# Side-chain replacements in a nanobody against a bacterial SnoaL-like domain protein

The starting design was a nanobody that sat with all three binding loops (CDR1, CDR2 and CDR3) against a bacterial SnoaL-like domain protein. All structures and binding effects were computed from modelled interfaces, not measured.

Target sequence: MSQKLQNAQNLYLEGIRDGNIEVVKKYTGERYTQHSTGVEDGPEGFMAFFKGFLERTNSRDIQVIRAIEDGRYVFVHVYQDIDNGTAKWVTTDLFDTDSDDKIVEHWDVIAAYQEPEDTASGNDMILGNFELKDLDKTEENKALIRNLLVEVFQNGHLDALDKYVSSEKYIQHNPHLPDGIEALREFLSSHDLSYDFVFNVIGQGDHVVSYSKATYEGQEMAVFDIFRIENGKIVEQWDNMEPIPPRTEWANTGKF

Starting binder sequence: QVQLVETGGGLVQPGGSLRLSCTASGYTIMFWQSNWVRQAPGKGLEWLSGIAALSTVAYYVDSVKGRFTISRDNAKNTLYLQMNSLQPDDTAVYFCARDRGGFFFDGEFAYWGQGTQVTVSS

Modelled complex:
Amino acid sequence: MSQKLQNAQNLYLEGIRDGNIEVVKKYTGERYTQHSTGVEDGPEGFMAFFKGFLERTNSRDIQVIRAIEDGRYVFVHVYQDIDNGTAKWVTTDLFDTDSDDKIVEHWDVIAAYQEPEDTASGNDMILGNFELKDLDKTEENKALIRNLLVEVFQNGHLDALDKYVSSEKYIQHNPHLPDGIEALREFLSSHDLSYDFVFNVIGQGDHVVSYSKATYEGQEMAVFDIFRIENGKIVEQWDNMEPIPPRTEWANTGKF
Amino acid sequence: QVQLVETGGGLVQPGGSLRLSCTASGYTIMFWQSNWVRQAPGKGLEWLSGIAALSTVAYYVDSVKGRFTISRDNAKNTLYLQMNSLQPDDTAVYFCARDRGGFFFDGEFAYWGQGTQVTVSS
Repeated sequence: MSQKLQNAQNLYLEGIRDGNIEVVKKYTGERYTQHSTGVEDGPEGFMAFFKGFLERTNSRDIQVIRAIEDGRYVFVHVYQDIDNGTAKWVTTDLFDTDSDDKIVEHWDVIAAYQEPEDTASGNDMILGNFELKDLDKTEENKALIRNLLVEVFQNGHLDALDKYVSSEKYIQHNPHLPDGIEALREFLSSHDLSYDFVFNVIGQGDHVVSYSKATYEGQEMAVFDIFRIENGKIVEQWDNMEPIPPRTEWANTGKF
Repeated sequence: QVQLVETGGGLVQPGGSLRLSCTASGYTIMFWQSNWVRQAPGKGLEWLSGIAALSTVAYYVDSVKGRFTISRDNAKNTLYLQMNSLQPDDTAVYFCARDRGGFFFDGEFAYWGQGTQVTVSS
């Protein structure tokens, strides 16, 4: 496990789960730019926000389910169970780091966790195939995903979906969609969803993560997508999305 | 402009029922967590219940589990709280509130209604 990955995980586990919020000063660099819109920039913004959270919660079961690393960037996929099921969340977090592996910038999306028995596919929103494979194919897989996002999600060319997604296996972890390319095609054709821009794409082997701004049924959304690729085709996908609040509500410079 | 308007409060006898409504305008309610919060006379704010964005997942404080039911009608942009088995200590002003988005759980909500009075007395 790299030092930057360990720093990112420890910020969540030591800082939030265990309540040692001052460790934010240990794991951040000369800056800490925050894109969670309710939290001010800097370690003091982190501490001010989470001081209240720690006062209001009695139990914080926070599990980093998986992570990927690409150069300066670290991504973590996190499950949170607060106060024994009072709130259950999925978070997706992207960190940028400096040359000392200190965290200098953070983006996130938070969504409610839905139990597998209540999802359209029966699949868990977070669990799945986590083992990293094909480490020599990272850049090839990132290019595949960039092309998918531009051609299909930004430009609306649904007829190109078969170029990117396996017709034989497509395991869906979005709680509202069943498995398979045909369910994805029907969803995209029957809903008003477009990606406004792709902010970042990172990858490690057969896993690629993207962070994008989208408009879904008129609502601006921040979206993380996680893809697993086999033989040049997407075979498994997770996502996480939340609305972007109006600028008047931001404590910082916004989700991007 | 965002507006939340609560209705359905009133006077009810112990053991009675009320249904509160909260109609949202200026935003689409299904994309945000919606909450019910109350303030009894001389007390602080007490979060009661929430319904998660983009789903029907609902949360309750222990004191109202089994008696109160939160629901949302996305087509009407309206939040509901069905309150059963009401007791005098449920007397309060009831507010609906939209969450702030992002990584939150600090009880600070971005928008609040003006509230509706519920009084439980014989």

Numbering runs sequentially along each chain, without an antibody scheme. In CDR1, Phe31 lay against target Tyr216, Glu217, Gln219 and Met221, and Trp32 covered target Pro243 and Pro245. In CDR2, Leu54 met target His176 and Met241, and Tyr59 met target Thr86 and Ala87. In CDR3, Arg98 and Tyr111 engaged target Glu249, while Phe103 occupied a largely hydrophobic patch including target Phe49, Phe50, Trp89 and Ile110. Each trial modified the baseline, the best design up to that point.

## Trial 1: Tyr59Val, Arg98Tyr, Gly102Tyr

These replacements underperformed the starting design in silico and were dropped. Tyr102 packed against target Ile110 and Glu242, but the glycine's backbone hydrogen bond to the latter disappeared. Target Glu249 lost its bonds to binder Arg98 and Tyr111, and a new salt bridge from binder Arg100 apparently did not compensate.

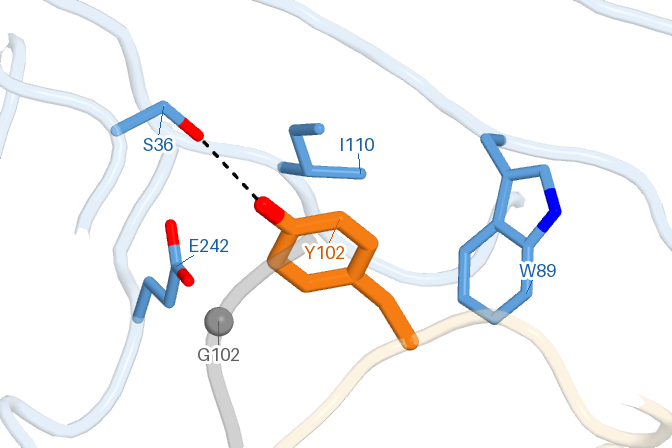
Gly102Tyr is shown near target Trp89, Ile110 and Glu242, with the old residue gray, the new one orange and target residues blue. The close-ups each come from a single predicted structure, whose polar contacts are dashed; the text goes by what most predictions agree on, which may be fewer bonds.

## Trial 2: Gly102Phe, Phe103Ile, Phe105Leu

This variant was predicted to bind more tightly and became the baseline. Ile103 largely left the hydrophobic patch, but Phe102 reached target Trp89 and Ile110, and Leu105 exchanged target Phe53 for Phe49 and Trp89. Binder residues 104 and 105 also gained backbone hydrogen bonds to target Arg56. Redistributed packing with added polar anchoring may explain the gain.

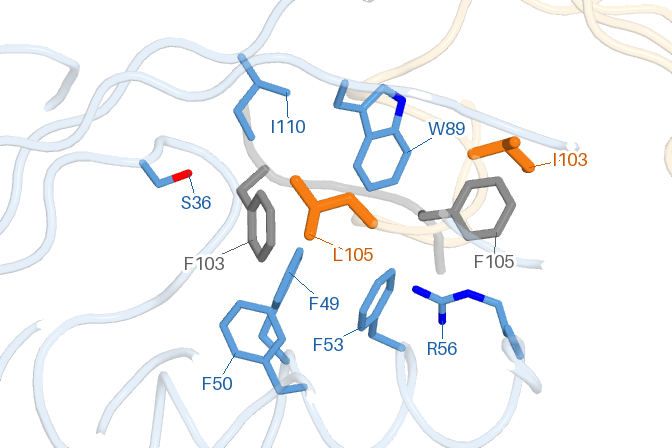
Phe105Leu and Phe103Ile appear with target Phe49, Phe53, Arg56 and Trp89.

## Trial 3: Ile103Glu, Phe104Asn, Tyr111His

Predicted binding was weaker, so the baseline stood. Phe104 had packed against target Phe53, Thr57, Thr86 and Trp89, whereas Asn104 only grazed target Phe49, and Glu103 scarcely reached target Trp89. His111 preserved the hydrogen bond to target Glu249. Polar side chains probably suited the aromatic patch poorly.

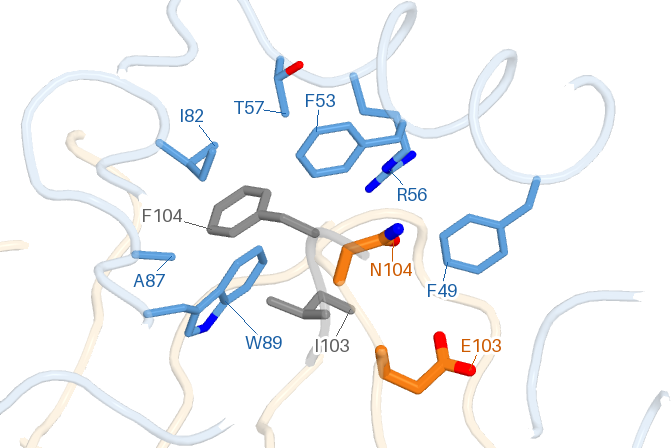
Phe104Asn and Ile103Glu are drawn with target Phe49, Phe53 and Trp89.

## Trial 4: Arg100Lys, Gly101Thr, Phe104Pro

The combination was computed to be unfavorable and was discarded. Lys100 remained peripheral and Thr101 gained contact with target Gly38, but Pro104 retained only target Trp89 and lost the backbone hydrogen bond to target Arg56. Proline, small and conformationally restricted, may have disturbed the loop's fit.

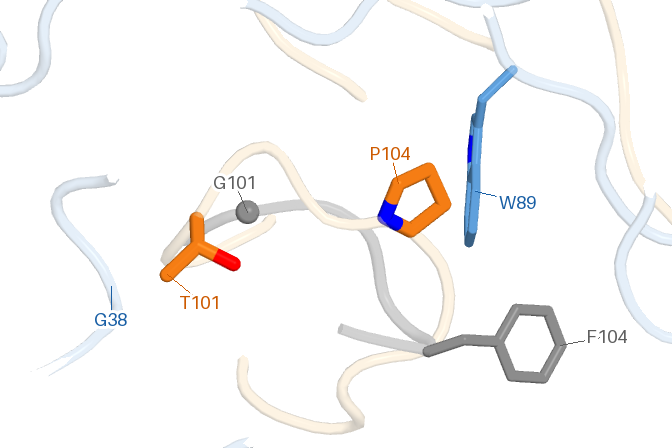
Phe104Pro and Gly101Thr are shown with target Gly38 and Trp89.

## Trial 5: Tyr59Thr, Phe104Ile

This pair was expected to reduce affinity and was not kept. Ile104 still bonded to target Arg56 and packed against target Thr57, Ile82, Asp83 and Trp89. However, Thr59 lost the tyrosine's contact with target Ala87, and binder Val57 lost target Ala112, suggesting looser CDR2 packing.

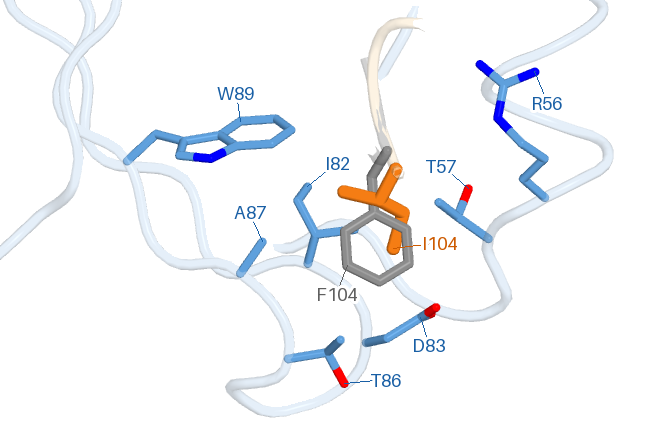
Phe104Ile appears with target Arg56, Thr57, Ile82 and Trp89.

## Trial 6: Phe31Gln, Arg100Tyr

The variant was predicted to bind far more weakly and was rejected. It could not be placed reliably on the target, so its contacts were unknown. Arg100 had been peripheral, making removal of the Phe31 ring from target Tyr216 and Met221 a plausible but unproven cause.

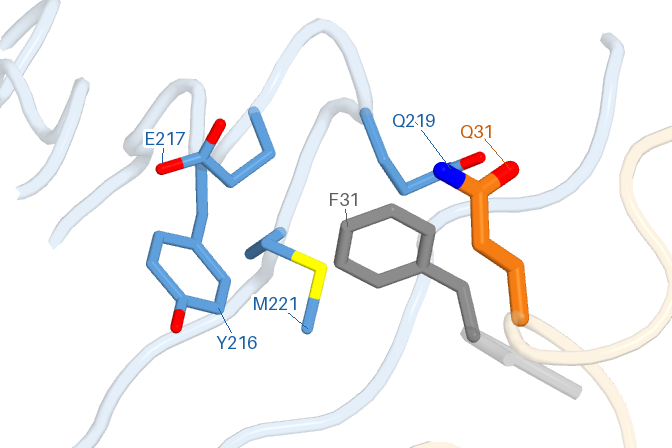
The Phe31Gln site is shown with target Tyr216, Glu217, Gln219 and Met221.

## Trial 7: Trp32Tyr, Phe102Arg, Gly107Glu

These replacements were computed to be strongly unfavorable, leaving the baseline unchanged. Tyr32 kept the proline contacts but lost target Gln219. Arg102 formed a salt bridge with target Asp108 yet approached target Lys255, while Glu107 lay near target Glu55. Like-charge repulsion and reduced aromatic packing may have outweighed the new bridge.

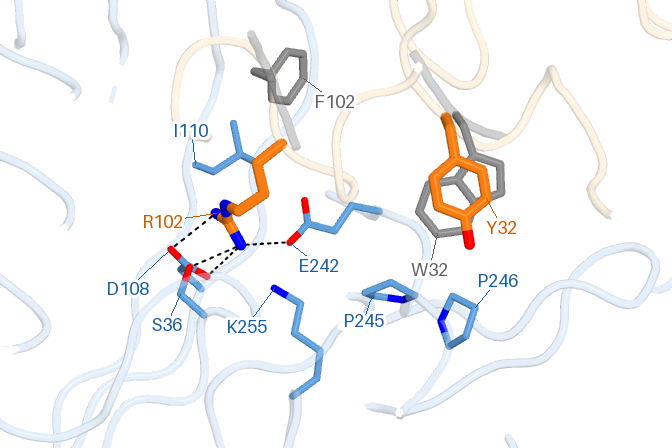
Phe102Arg and Trp32Tyr are drawn with target Asp108, Pro245 and Lys255.

## Trial 8: Ile103Trp, Leu105Ile

Predicted binding was much weaker, and neither replacement was retained. Trp103 packed extensively into the hydrophobic patch, and Ile105 met target Phe53, Ile82 and Trp89. The binder shifted, however, separating its Trp32, Trp47 and Val57 from target Gln219, Thr86 and Ala112, respectively. Local packing seemed to come at the expense of overall fit.

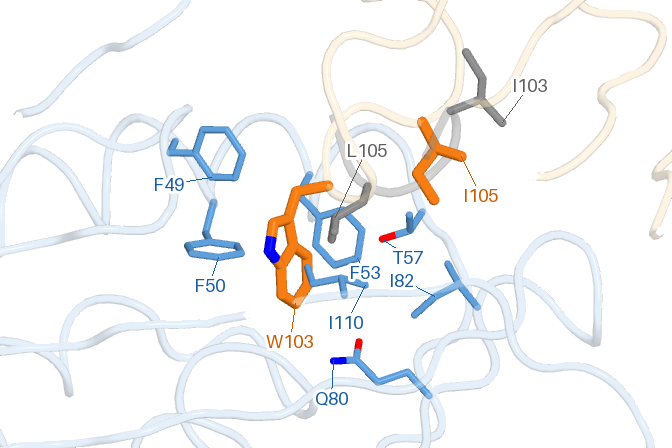
Ile103Trp and Leu105Ile appear with target Phe49, Phe50, Phe53 and Ile82.

## Trial 9: Met30Arg, Glu108Arg

The pair outperformed the baseline in silico and was carried forward. Met30 had made no stable contact, whereas Arg30 formed a salt bridge with target Glu217, which binder Phe31 no longer touched. Position 108 had no lasting contact before or after. The bridge was the likeliest explanation, although the replacements were not tested separately.

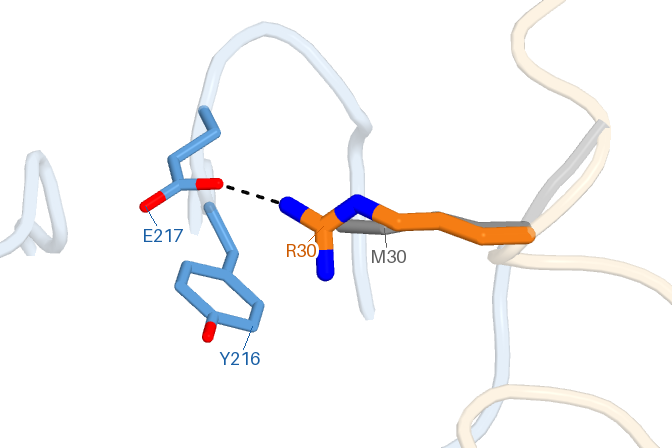
Met30Arg is shown with target Tyr216 and Glu217.

## Trial 10: Tyr59Phe, Arg98Asn

These changes were expected to reduce affinity sharply and were dropped. Phe59 kept the tyrosine's contacts and added target Trp89, but the short, neutral Asn98 lost the salt bridge to target Glu249. That loss probably outweighed the extra packing.

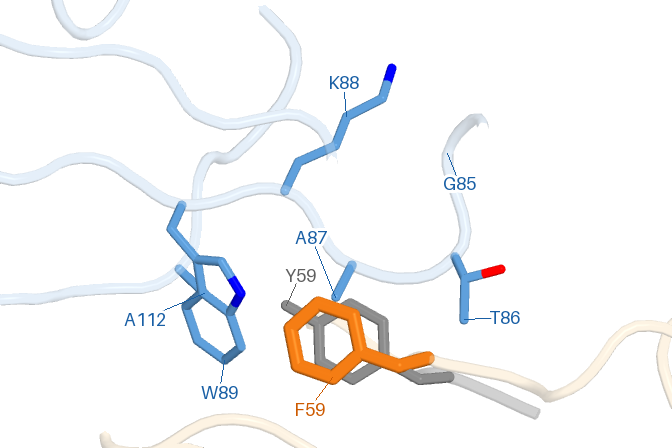
Tyr59Phe is drawn with target Thr86, Ala87 and Trp89.

## Trial 11: Ala58Thr, Phe102Gln

Predicted binding was essentially unchanged, and the baseline was retained. Position 58 made no stable contact in either form, and Gln102 gave up the packing against target Trp89 and Ile110. Binder Phe104 and Leu105, respectively, picked up those residues, which may have compensated.

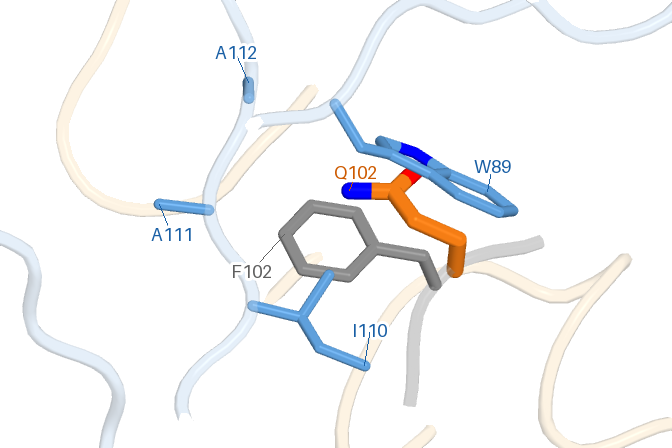
Phe102Gln appears with target Trp89 and Ile110.

## Trial 12: Tyr59His, Leu105Val, Tyr111Phe

This set underperformed in silico and was discarded. Val105 gained a backbone hydrogen bond to target Arg56, but His59 withdrew from target Thr86 and Ala87. Phe111, lacking a hydroxyl, lost the hydrogen bond to target Glu249, and binder Leu54 parted from target Met241. Any of these losses could have contributed.

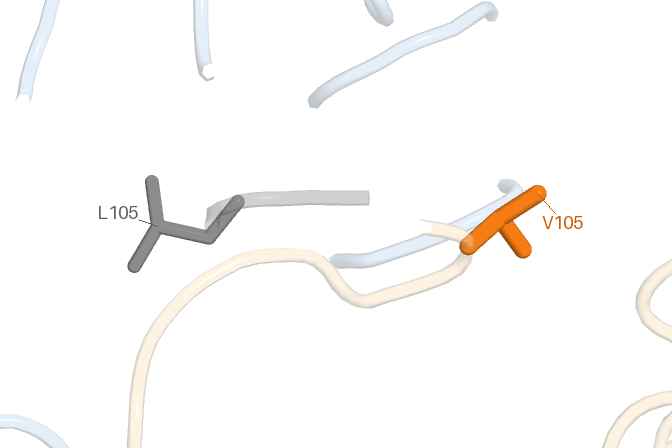
Leu105Val is shown with no target residue near enough to draw.

## Trial 13: Ala53Gly, Phe102Gln

The pair was computed to be roughly neutral and was not adopted. Neither residue at position 53 held a steady contact. Gln102 this time hydrogen-bonded to target Glu242, and binder Arg30 and Trp32 gained target Tyr216 and Ile244, respectively, possibly offsetting the missing ring.

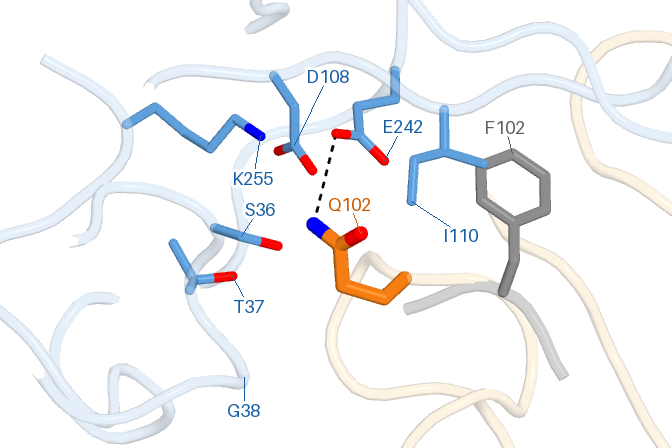
Phe102Gln is drawn with target Ser36, Ile110 and Glu242.

## Trial 14: Phe31Asn, Phe104Asp, Asp106Thr

Predicted binding was far weaker, so the baseline stood. No reliable binding arrangement emerged to explain the result. Asp106 had only brushed target Arg56, so losing the rings of Phe31 (against target Tyr216, Gln219 and Met221) and Phe104 (against target Thr86) seemed the likelier cause.

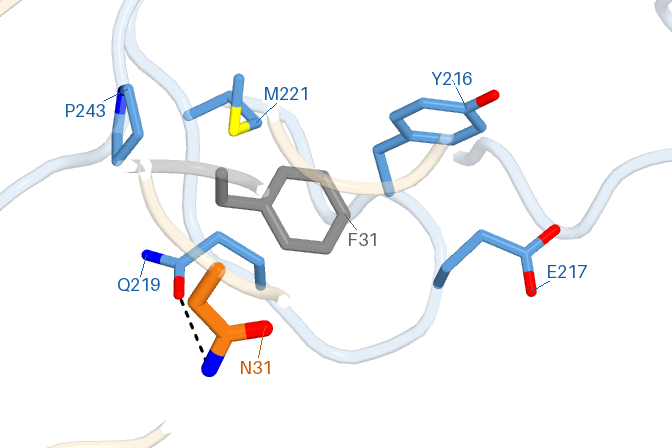
The Phe31Asn site appears with target Tyr216, Gln219 and Met221.

## Trial 15: Trp32Phe, Arg98Tyr

The variant greatly underperformed in silico and was rejected. The smaller Phe32 no longer reached target Pro245, and Tyr98 only grazed target Glu249, where arginine had formed a salt bridge. Both losses may have mattered.

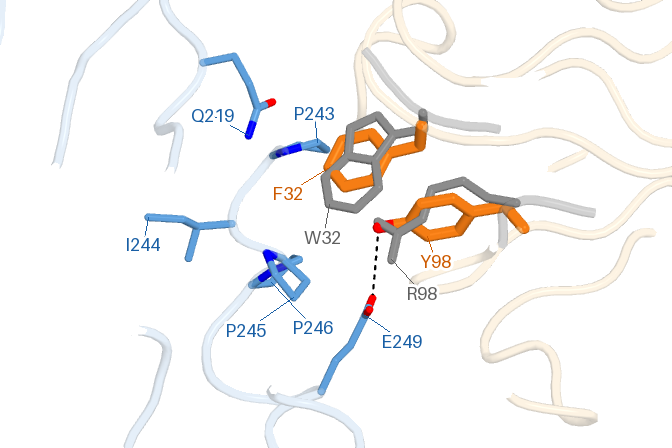
Trp32Phe and Arg98Tyr are shown with target Pro243, Pro245 and Glu249.

## Final design: Met30Arg, Gly102Phe, Phe103Ile, Phe105Leu, Glu108Arg

The best design combined trials 2 and 9 and was predicted to bind far more tightly than the start.

Final binder sequence: QVQLVETGGGLVQPGGSLRLSCTASGYTIRFWQSNWVRQAPGKGLEWLSGIAALSTVAYYVDSVKGRFTISRDNAKNTLYLQMNSLQPDDTAVYFCARDRGFIFLDGRFAYWGQGTQVTVSS

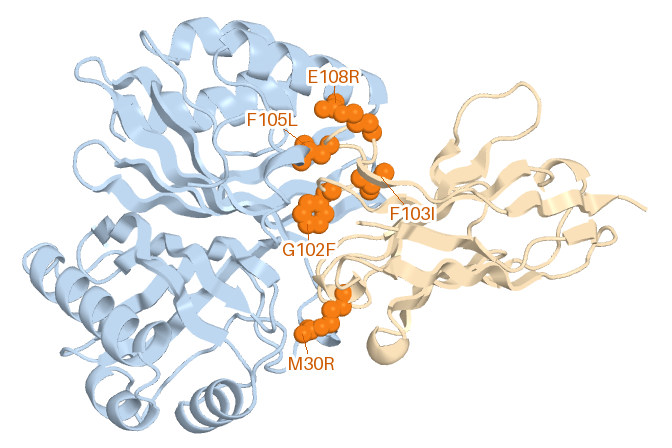
The final complex shows the target in pale blue, the binder in pale orange and the replaced side chains as orange spheres.

The predictions favored aromatic packing combined with complementary charge. Binder Phe31 covered target Tyr216 and Met221, Trp32 spanned target Gln219, Pro243 and Pro245, and Tyr59 and Phe104 met the surface around target Thr86. Binder Arg98 and Tyr111 held target Glu249, while Arg30 paired with target Glu217. Because replacements were always combined, these individual roles remained inferences.

Near target Trp89, the predictions favored a hydrophobic CDR3 with medium-sized side chains at 103 and 105, although 102 tolerated glutamine. They disfavored variants that removed Arg98, replaced the rings at 31, 32, 59 or 104, brought like charges together, or added bulk while shifting the binder.